The target, a HicA family toxin of a type II toxin-antitoxin system from a Deltaproteobacteria bacterium, poses a mixed chemical problem. Its strands expose leucine, isoleucine and tyrosine beside long, positively charged side chains, so a binder must cover oily surface while accommodating charge. Every structure and outcome here is a prediction, with nothing measured in the lab.

Target sequence: MCVQRASGNQWKEAVRAFEKAGFRILRRKGSHCLLYKEGGALLIIPVHCAELKIGLLKKEIKKAGLTVEQFKKLL

Starting nanobody, the first baseline: EVQLVESGGGLVQPGGSLRLSCAASGSIDVIIRWAWYRQAPGKGRELVAGIDRFGSIKYADSVKGRFTISRDNAKNTLYLQMNSLRPEDTAVYYCAFWIFSFATLSSSLYWGQGTLVTVSS

Co-folded model of the target and the binder:
């Protein structure tokens, strides 16, 4: 589930974007960060890897109730 | 494996009080929601009170002002203080926890076996 990024911060950028959408970090354990929004979905972001696979990210964006375009505006 | 066990049910007169407890045991990673439901004979199961992980508390209109939900995180225990009980509160009360497991990277809703509350003169 990990993909090398040129910047090395792809998962941090994704977590920050989800935080702007109202999600909060519940717990980080090992290679996963758990995000939750009251009344909403539970998101699971892999955080140990140098890269974040686009298919996984799109799945979590959809779970968050966002379009990819909405998510990009939060980056 | 998670197990929830309710206790504190019983027979009480109208206007009386009871305190329900729900103790969780087993491998518990992250509890996201805590709730009490009840089911009266011939009726569906209905939410009585719930707590969200980020602190929001919700009550059914029929119990507001009379029931108080609370939790003890150190003991993984959920409580329901029931005051000013009415015959209409007669039901089997169930606790329910929404729990995430890092072992499976998934969440599930867990239920207790229920505890009977009877309000009758």
């Amino acid at each position: 589930m990990c993909v090398q990024r040129a910047s090395g911060n792809q998962w941090k950028e994704a977590v920050r974007a989800f935080e702007k959408a109202g999600f909060r970090i519940l717990r980080r354990k090992g290679s996963h960060c758990l995000l939750y929004k009251e009344g909403g979905a539970l998101l699971i972001i892999p955080v140990h890897c140098a890269e974040l696979k686009i298919g996984l990210l799109k799945k979590e964006i959809k779970k968050a109730g966002l379009t990819v375009e909405q998510f990009k505006k939060l980056l | 494996e998670v197990q929830l066990v309710e206790s504190g049910g019983g027979l009480v007169q109208p206007g009386g009080s009871l305190r329900l407890s729900c103790a969780a045991s087993g491998s518990i990673d992250v509890i996201i929601r805590w709730a009490w439901y009840r089911q009266a004979p011939g009726k569906g199961r209905e939410l009585v009170a719930g707590i969200d992980r980020f602190g929001s508390i919700k009550y059914a209109d029929s119990v507001k002002g009379r029931f108080t939900i609370s939790r003890d995180n150190a003991k993984n225990t959920l409580y329901l203080q029931m005051n000013s009980l009415r015959p209409e509160d007669t039901a089997v009360y169930y606790c329910a926890f929404w729990i995430f497991s890092f072992a499976t990277l998934s969440s599930s809703l867990y239920w207790g076996q229920g505890t009977l509350v009877t309000v009758s003169s």

Numbering runs sequentially along each chain and follows no antibody scheme. Edits are always in the binder, and each candidate is built on and compared with the baseline, the best design so far.

The first candidate is I32V/W98R. I32 in CDR1 rests on target Y36 and L42, and W98 in CDR3 also lies against Y36. The pair ranks worse and yields no reliable pose. Shrinking one neighbor of that tyrosine while charging another may weaken the packing, though the effects cannot be separated.

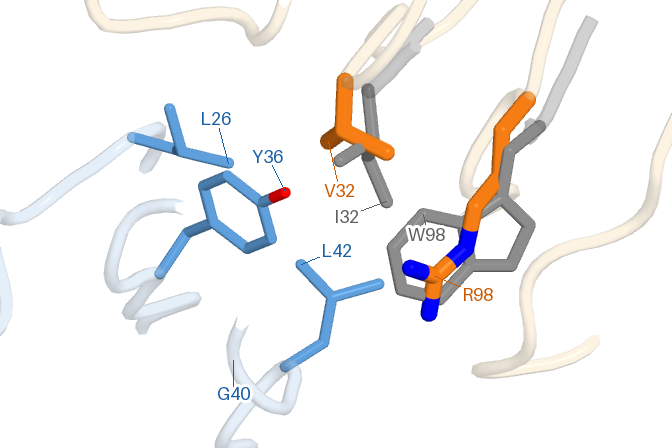
I32V/W98R beside target L26, Y36, G40 and L42, with old side chains gray, new ones orange and target residues blue. These views use one predicted model apiece and draw its polar contacts as dashes; the description keeps to bonds found in a majority of the models.

F102V/S107N edits CDR3, where F102 spreads over target R27, K29 and L34, and S107 grazes L42. It is predicted to destabilize the complex strongly, and the binding geometry becomes uncertain. Valine probably cannot reach across the leucine and the arginine and lysine stems as a ring does.

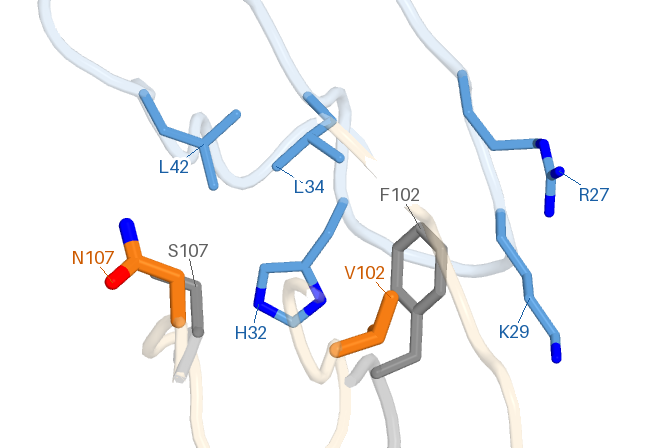
F102V/S107N laid onto the baseline pose, with target R27, K29, H32, L34 and L42.

In R53Y/W98R/S106R, the CDR2 residue R53 touches target L26 and sits near the like charge of R27. W98 lies on target Y36, and S106 has no lasting contact. The candidate ranks better, and all three edits enter the baseline. Y53 packs against L26 and hydrogen bonds to its backbone, while neither new arginine settles on the target. Binder R33 and D52 lose their hydrogen bonds to Y36. Relief of charge repulsion at 53 is a plausible, unisolated cause.

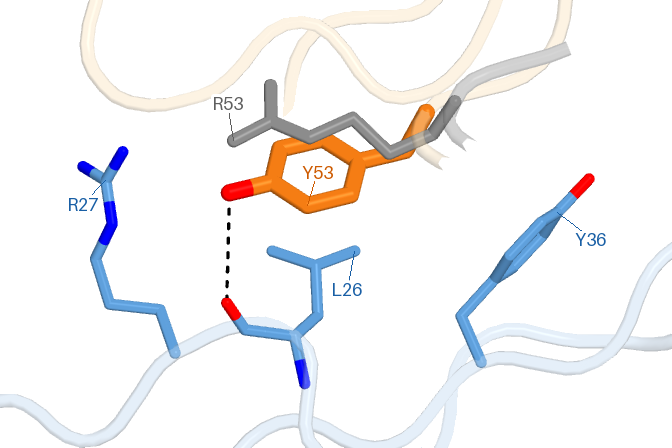
R53Y with target L26, R27 and Y36.

Next comes D29T/Y53S. The backbone of D29 in CDR1 hydrogen bonds to target R27, and Y53 holds L26. The result ranks far worse, with no dependable pose. Serine keeps a hydroxyl but lacks the ring's reach, and threonine removes a negative charge near a basic patch. Either could be costly.

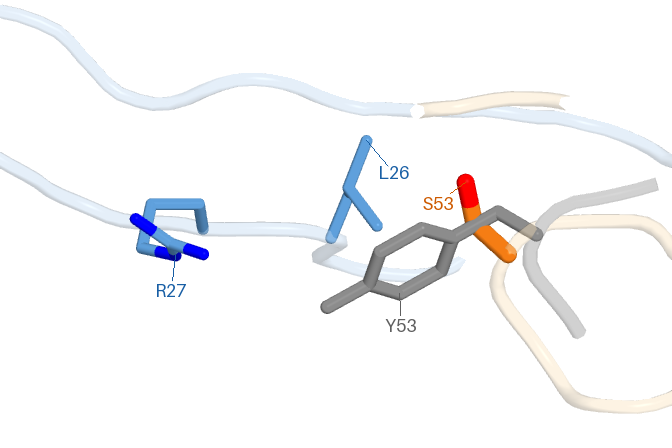
Y53S with target L26 and R27.

I32V/S108G trims I32, now against target L26, Y36 and L42, and S108, a CDR3 residue without a steady partner. These edits are predicted to stabilize the complex and are carried forward. V32 keeps the same neighbors and G108 stays free. Binder F102 gains target H32, while binder V30 loses R27. A small loop adjustment may be responsible. I32V was also in the first candidate, so its setting seems to matter.

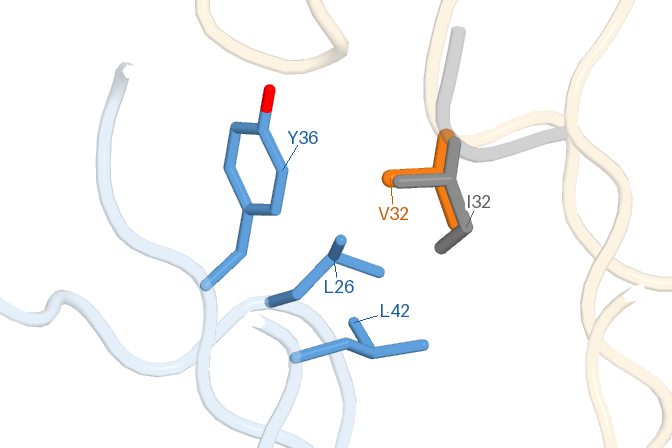
I32V with target L26, Y36 and L42.

F54Y/L105M alters F54 in CDR2, which covers target R24, L26 and Y36, and L105 in CDR3, which meets target H32 and I44. Conservative as the edits look, the candidate ranks far worse and cannot be placed with confidence. An added hydroxyl or a more flexible chain may fit these packed sites poorly.

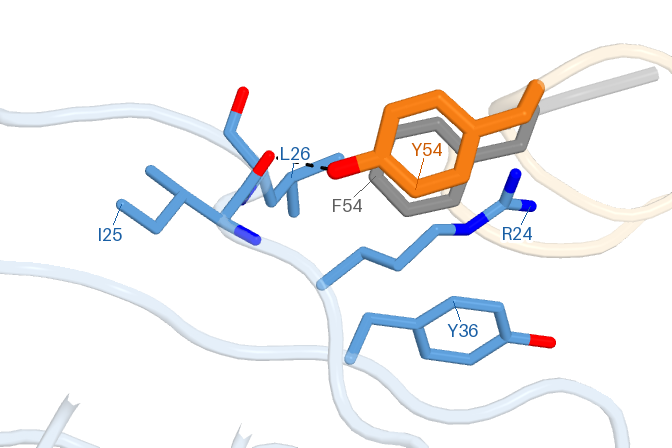
F54Y with target R24, I25, L26 and Y36.

K58R/F100L/F102L involves K58 in CDR2, salt-bridged to target E38, and two CDR3 rings. F100 lies on target L34, L42 and I44, and F102 on R27, K29, H32 and L34. A large destabilization is predicted, with no trustworthy pose. Charge and oiliness are both conserved, which suggests that side-chain size and shape matter.

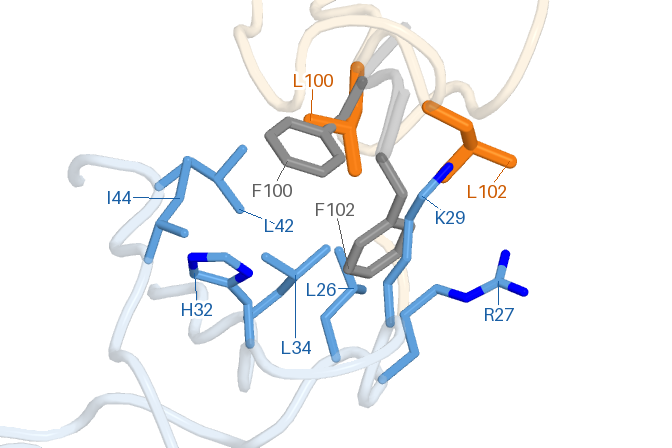
F100L/F102L with target L26, R27, K29, H32, L34, L42 and I44.

D52Y/F102Q replaces D52 in CDR2, which leans on target Y36, and F102 on its patch around target L34. This ranks far worse, and no clear pose emerges. Glutamine offers less nonpolar surface than the ring, and a tyrosine at 52 may crowd the interface.

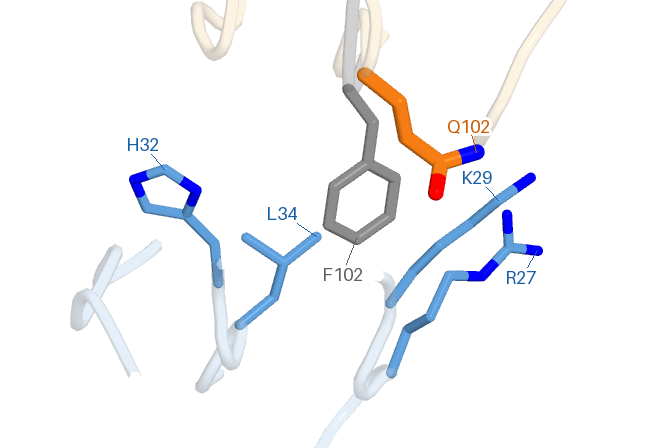
F102Q with target R27, K29, H32 and L34.

For Y53L/F100Y, the baseline has Y53 packed on target L26 and hydrogen bonded to both its backbone and R27. F100 occupies the target's L34, L42 and I44 patch. The edits are predicted to destabilize the complex greatly, leaving its arrangement unresolved. Leucine cannot make side-chain hydrogen bonds, and Y100 would bring a hydroxyl to an oily surface.

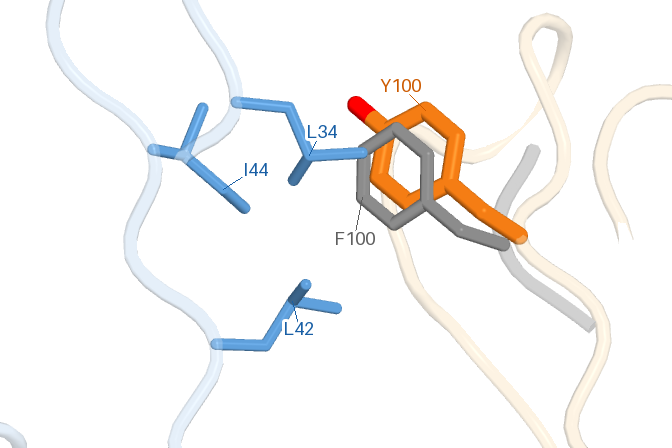
F100Y laid onto the baseline pose, with target L34, L42 and I44.

V32T/L105F changes V32, seated on target L26, Y36 and L42, and L105, against target H32 and I44. The candidate ranks far worse. T32 retains only Y36, whereas F105 keeps the leucine's partners. Binder F102 loses target H32, and new contacts from binder V30 to L26 and binder D52 to E38 and the G39 backbone do not compensate. Threonine is close to valine in size, so its polarity may explain the lost leucine contacts.

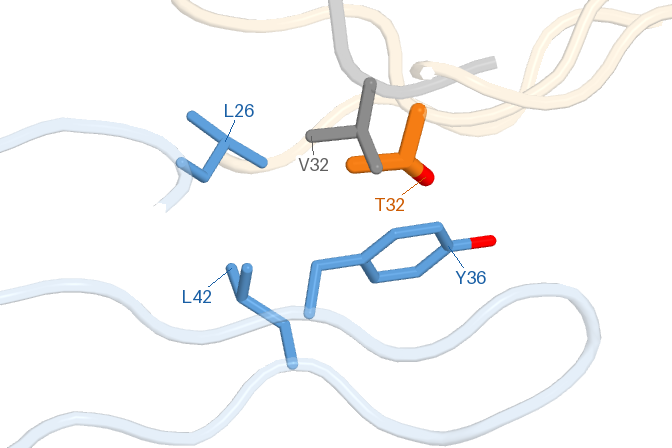
V32T with target L26, Y36 and L42.

R33E/S101D edits R33 in CDR1, which only brushes target Y36, and S101 in CDR3, which has no stable contact. It ranks better and becomes the baseline. E33 packs against Y36 and hydrogen bonds to it, while D101 stays unengaged. Binder D29 gains a salt bridge to target K29, and binder R98 now rests on L42. Both the new hydrogen bond and the added negative charge facing a basic target may contribute.

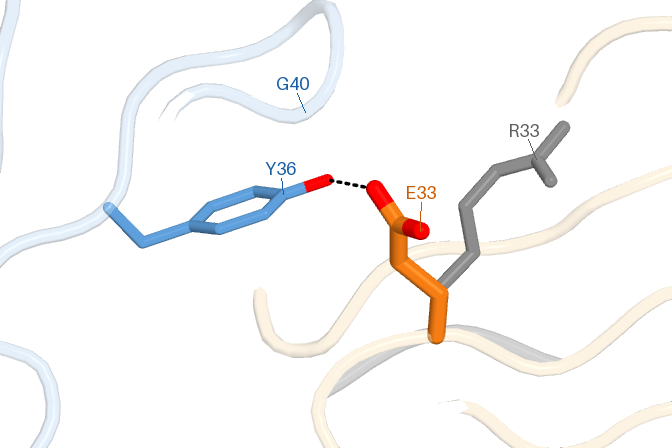
R33E with target Y36 and G40.

Y53F/R98E/F102L acts on Y53 at target L26, F102 around target L34, and R98, which now hydrogen bonds to the target's G40 backbone as well as touching L42. The complex is predicted to be much less stable, and no pose is convincing. Glutamate cannot donate arginine's hydrogen bond, but the lost hydroxyl at 53 and ring at 102 are also suspects.

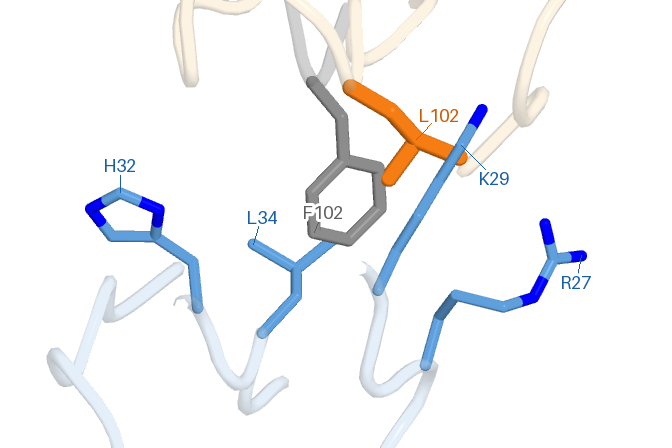
F102L laid onto the baseline pose, with target R27, K29, H32 and L34.

R98L/L105A swaps out R98, at target G40 and L42, and shortens L105, at target H32 and I44. It ranks far worse. L98 finds no steady partner, and A105 keeps H32 but loses I44. Both replacements appear too short to maintain the original contacts.

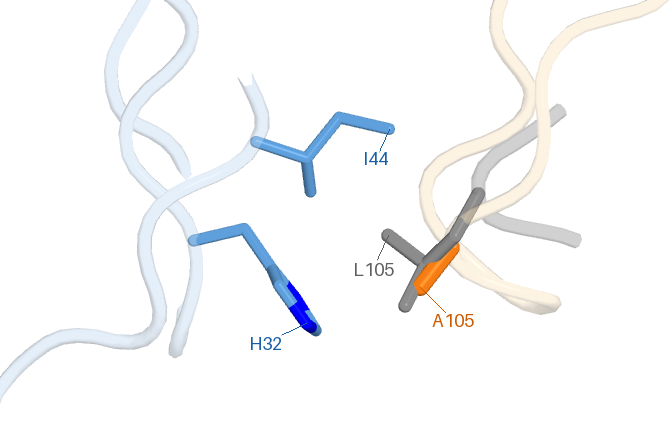
L105A with target H32 and I44.

In D52Y/Y53S/F102K, the outgoing residues touch target Y36, L26 and the patch around L34, respectively. Strong destabilization is predicted. Y52 moves to target E38, S53 moves to Y36, and K102 disengages, perhaps repelled by target R27 and K29. Binder D29 trades its salt bridge from K29 to R27, binder R98 loses its bond to G40, and binder L105 leaves I44. New links from binder K58 to E38 and binder S107 to the L42 backbone do not rescue this shifted arrangement.

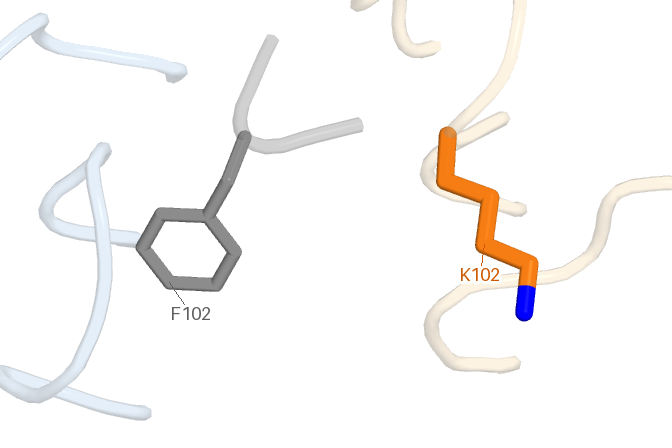
F102K with the old binder laid onto the new pose, where no target residue is close enough to be drawn.

R98Y/F102N/S107D changes R98 at target G40 and L42, F102 around target L34, and S107 at the fringe of L42. The candidate ranks far worse and lacks a credible pose. Small, polar asparagine probably leaves the ring's patch uncovered, although the other edits may share the cost.

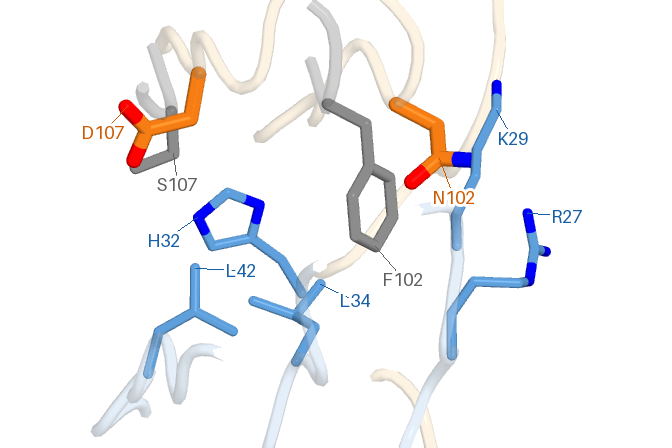
F102N/S107D laid onto the baseline pose, with target R27, K29, H32, L34 and L42.

V32I/R106S/L109I edits V32, now on target L26 and L42, and two CDR3 residues without lasting contacts. It ranks about the same, so the baseline stays. I32 touches the same leucines, and S106 and I109 remain free. Either branched hydrocarbon seems acceptable at 32, and arginine at 106 looks dispensable here.

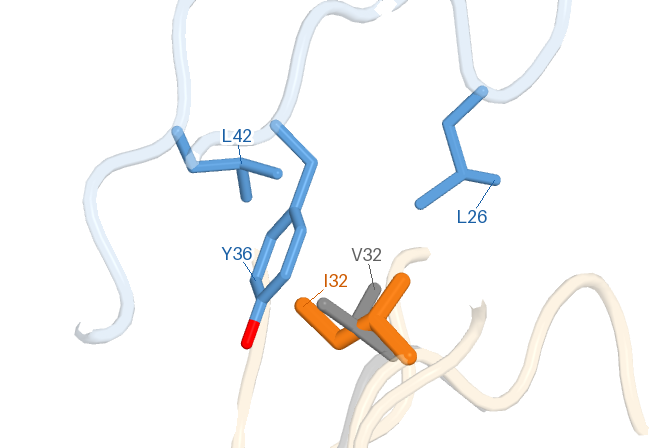
V32I with target L26, Y36 and L42.

The best design overall carries I32V/R33E/R53Y/W98R/S101D/S106R/S108G. It ranks far better than the start, and its predicted interface is confident.

Final sequence: EVQLVESGGGLVQPGGSLRLSCAASGSIDVIVEWAWYRQAPGKGRELVAGIDYFGSIKYADSVKGRFTISRDNAKNTLYLQMNSLRPEDTAVYYCAFRIFDFATLRSGLYWGQGTLVTVSS

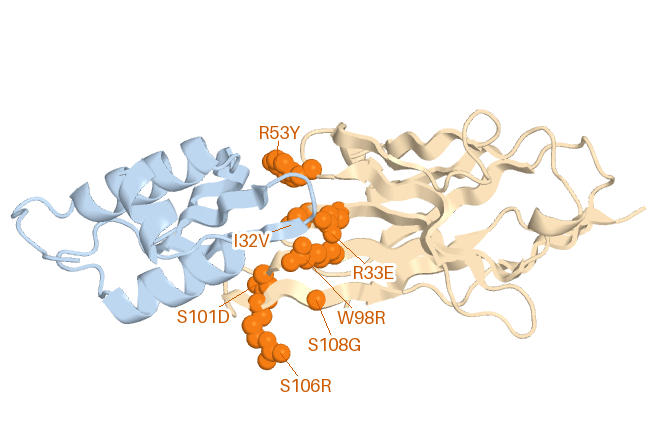
The final complex, with the target pale blue, the binder pale orange and side chains that differ from the start as orange spheres.

The predictions favor broad nonpolar coverage of this target's strands. Binder F100 covers target L34 and I44, F102 spans R27, K29, H32 and L34, and F54 lies across R24, L26 and Y36. Binder Y53 on target L26, leucine at 105 on H32 and I44, and valine or isoleucine at 32 on L26 and L42 complete the patch, with binder V30 against R27.

Around that core, the favored polar groups have specific partners: binder D29 with target K29, E33 with Y36, S56 with E38, and R98 with the G40 backbone. Binder D52 also packs on Y36.

The predictions argue against replacing the rings at binder 53, 54, 100 and 102, even with close relatives, and against a polar residue at 32, a bulky one at 52, or giving up R98 or L105 once they are engaged. Positive charge facing target R27 and K29 also looks unfavorable. Because edits always came in groups, each preference is an inference, best supported at 102, where every candidate that replaced phenylalanine ranks far worse.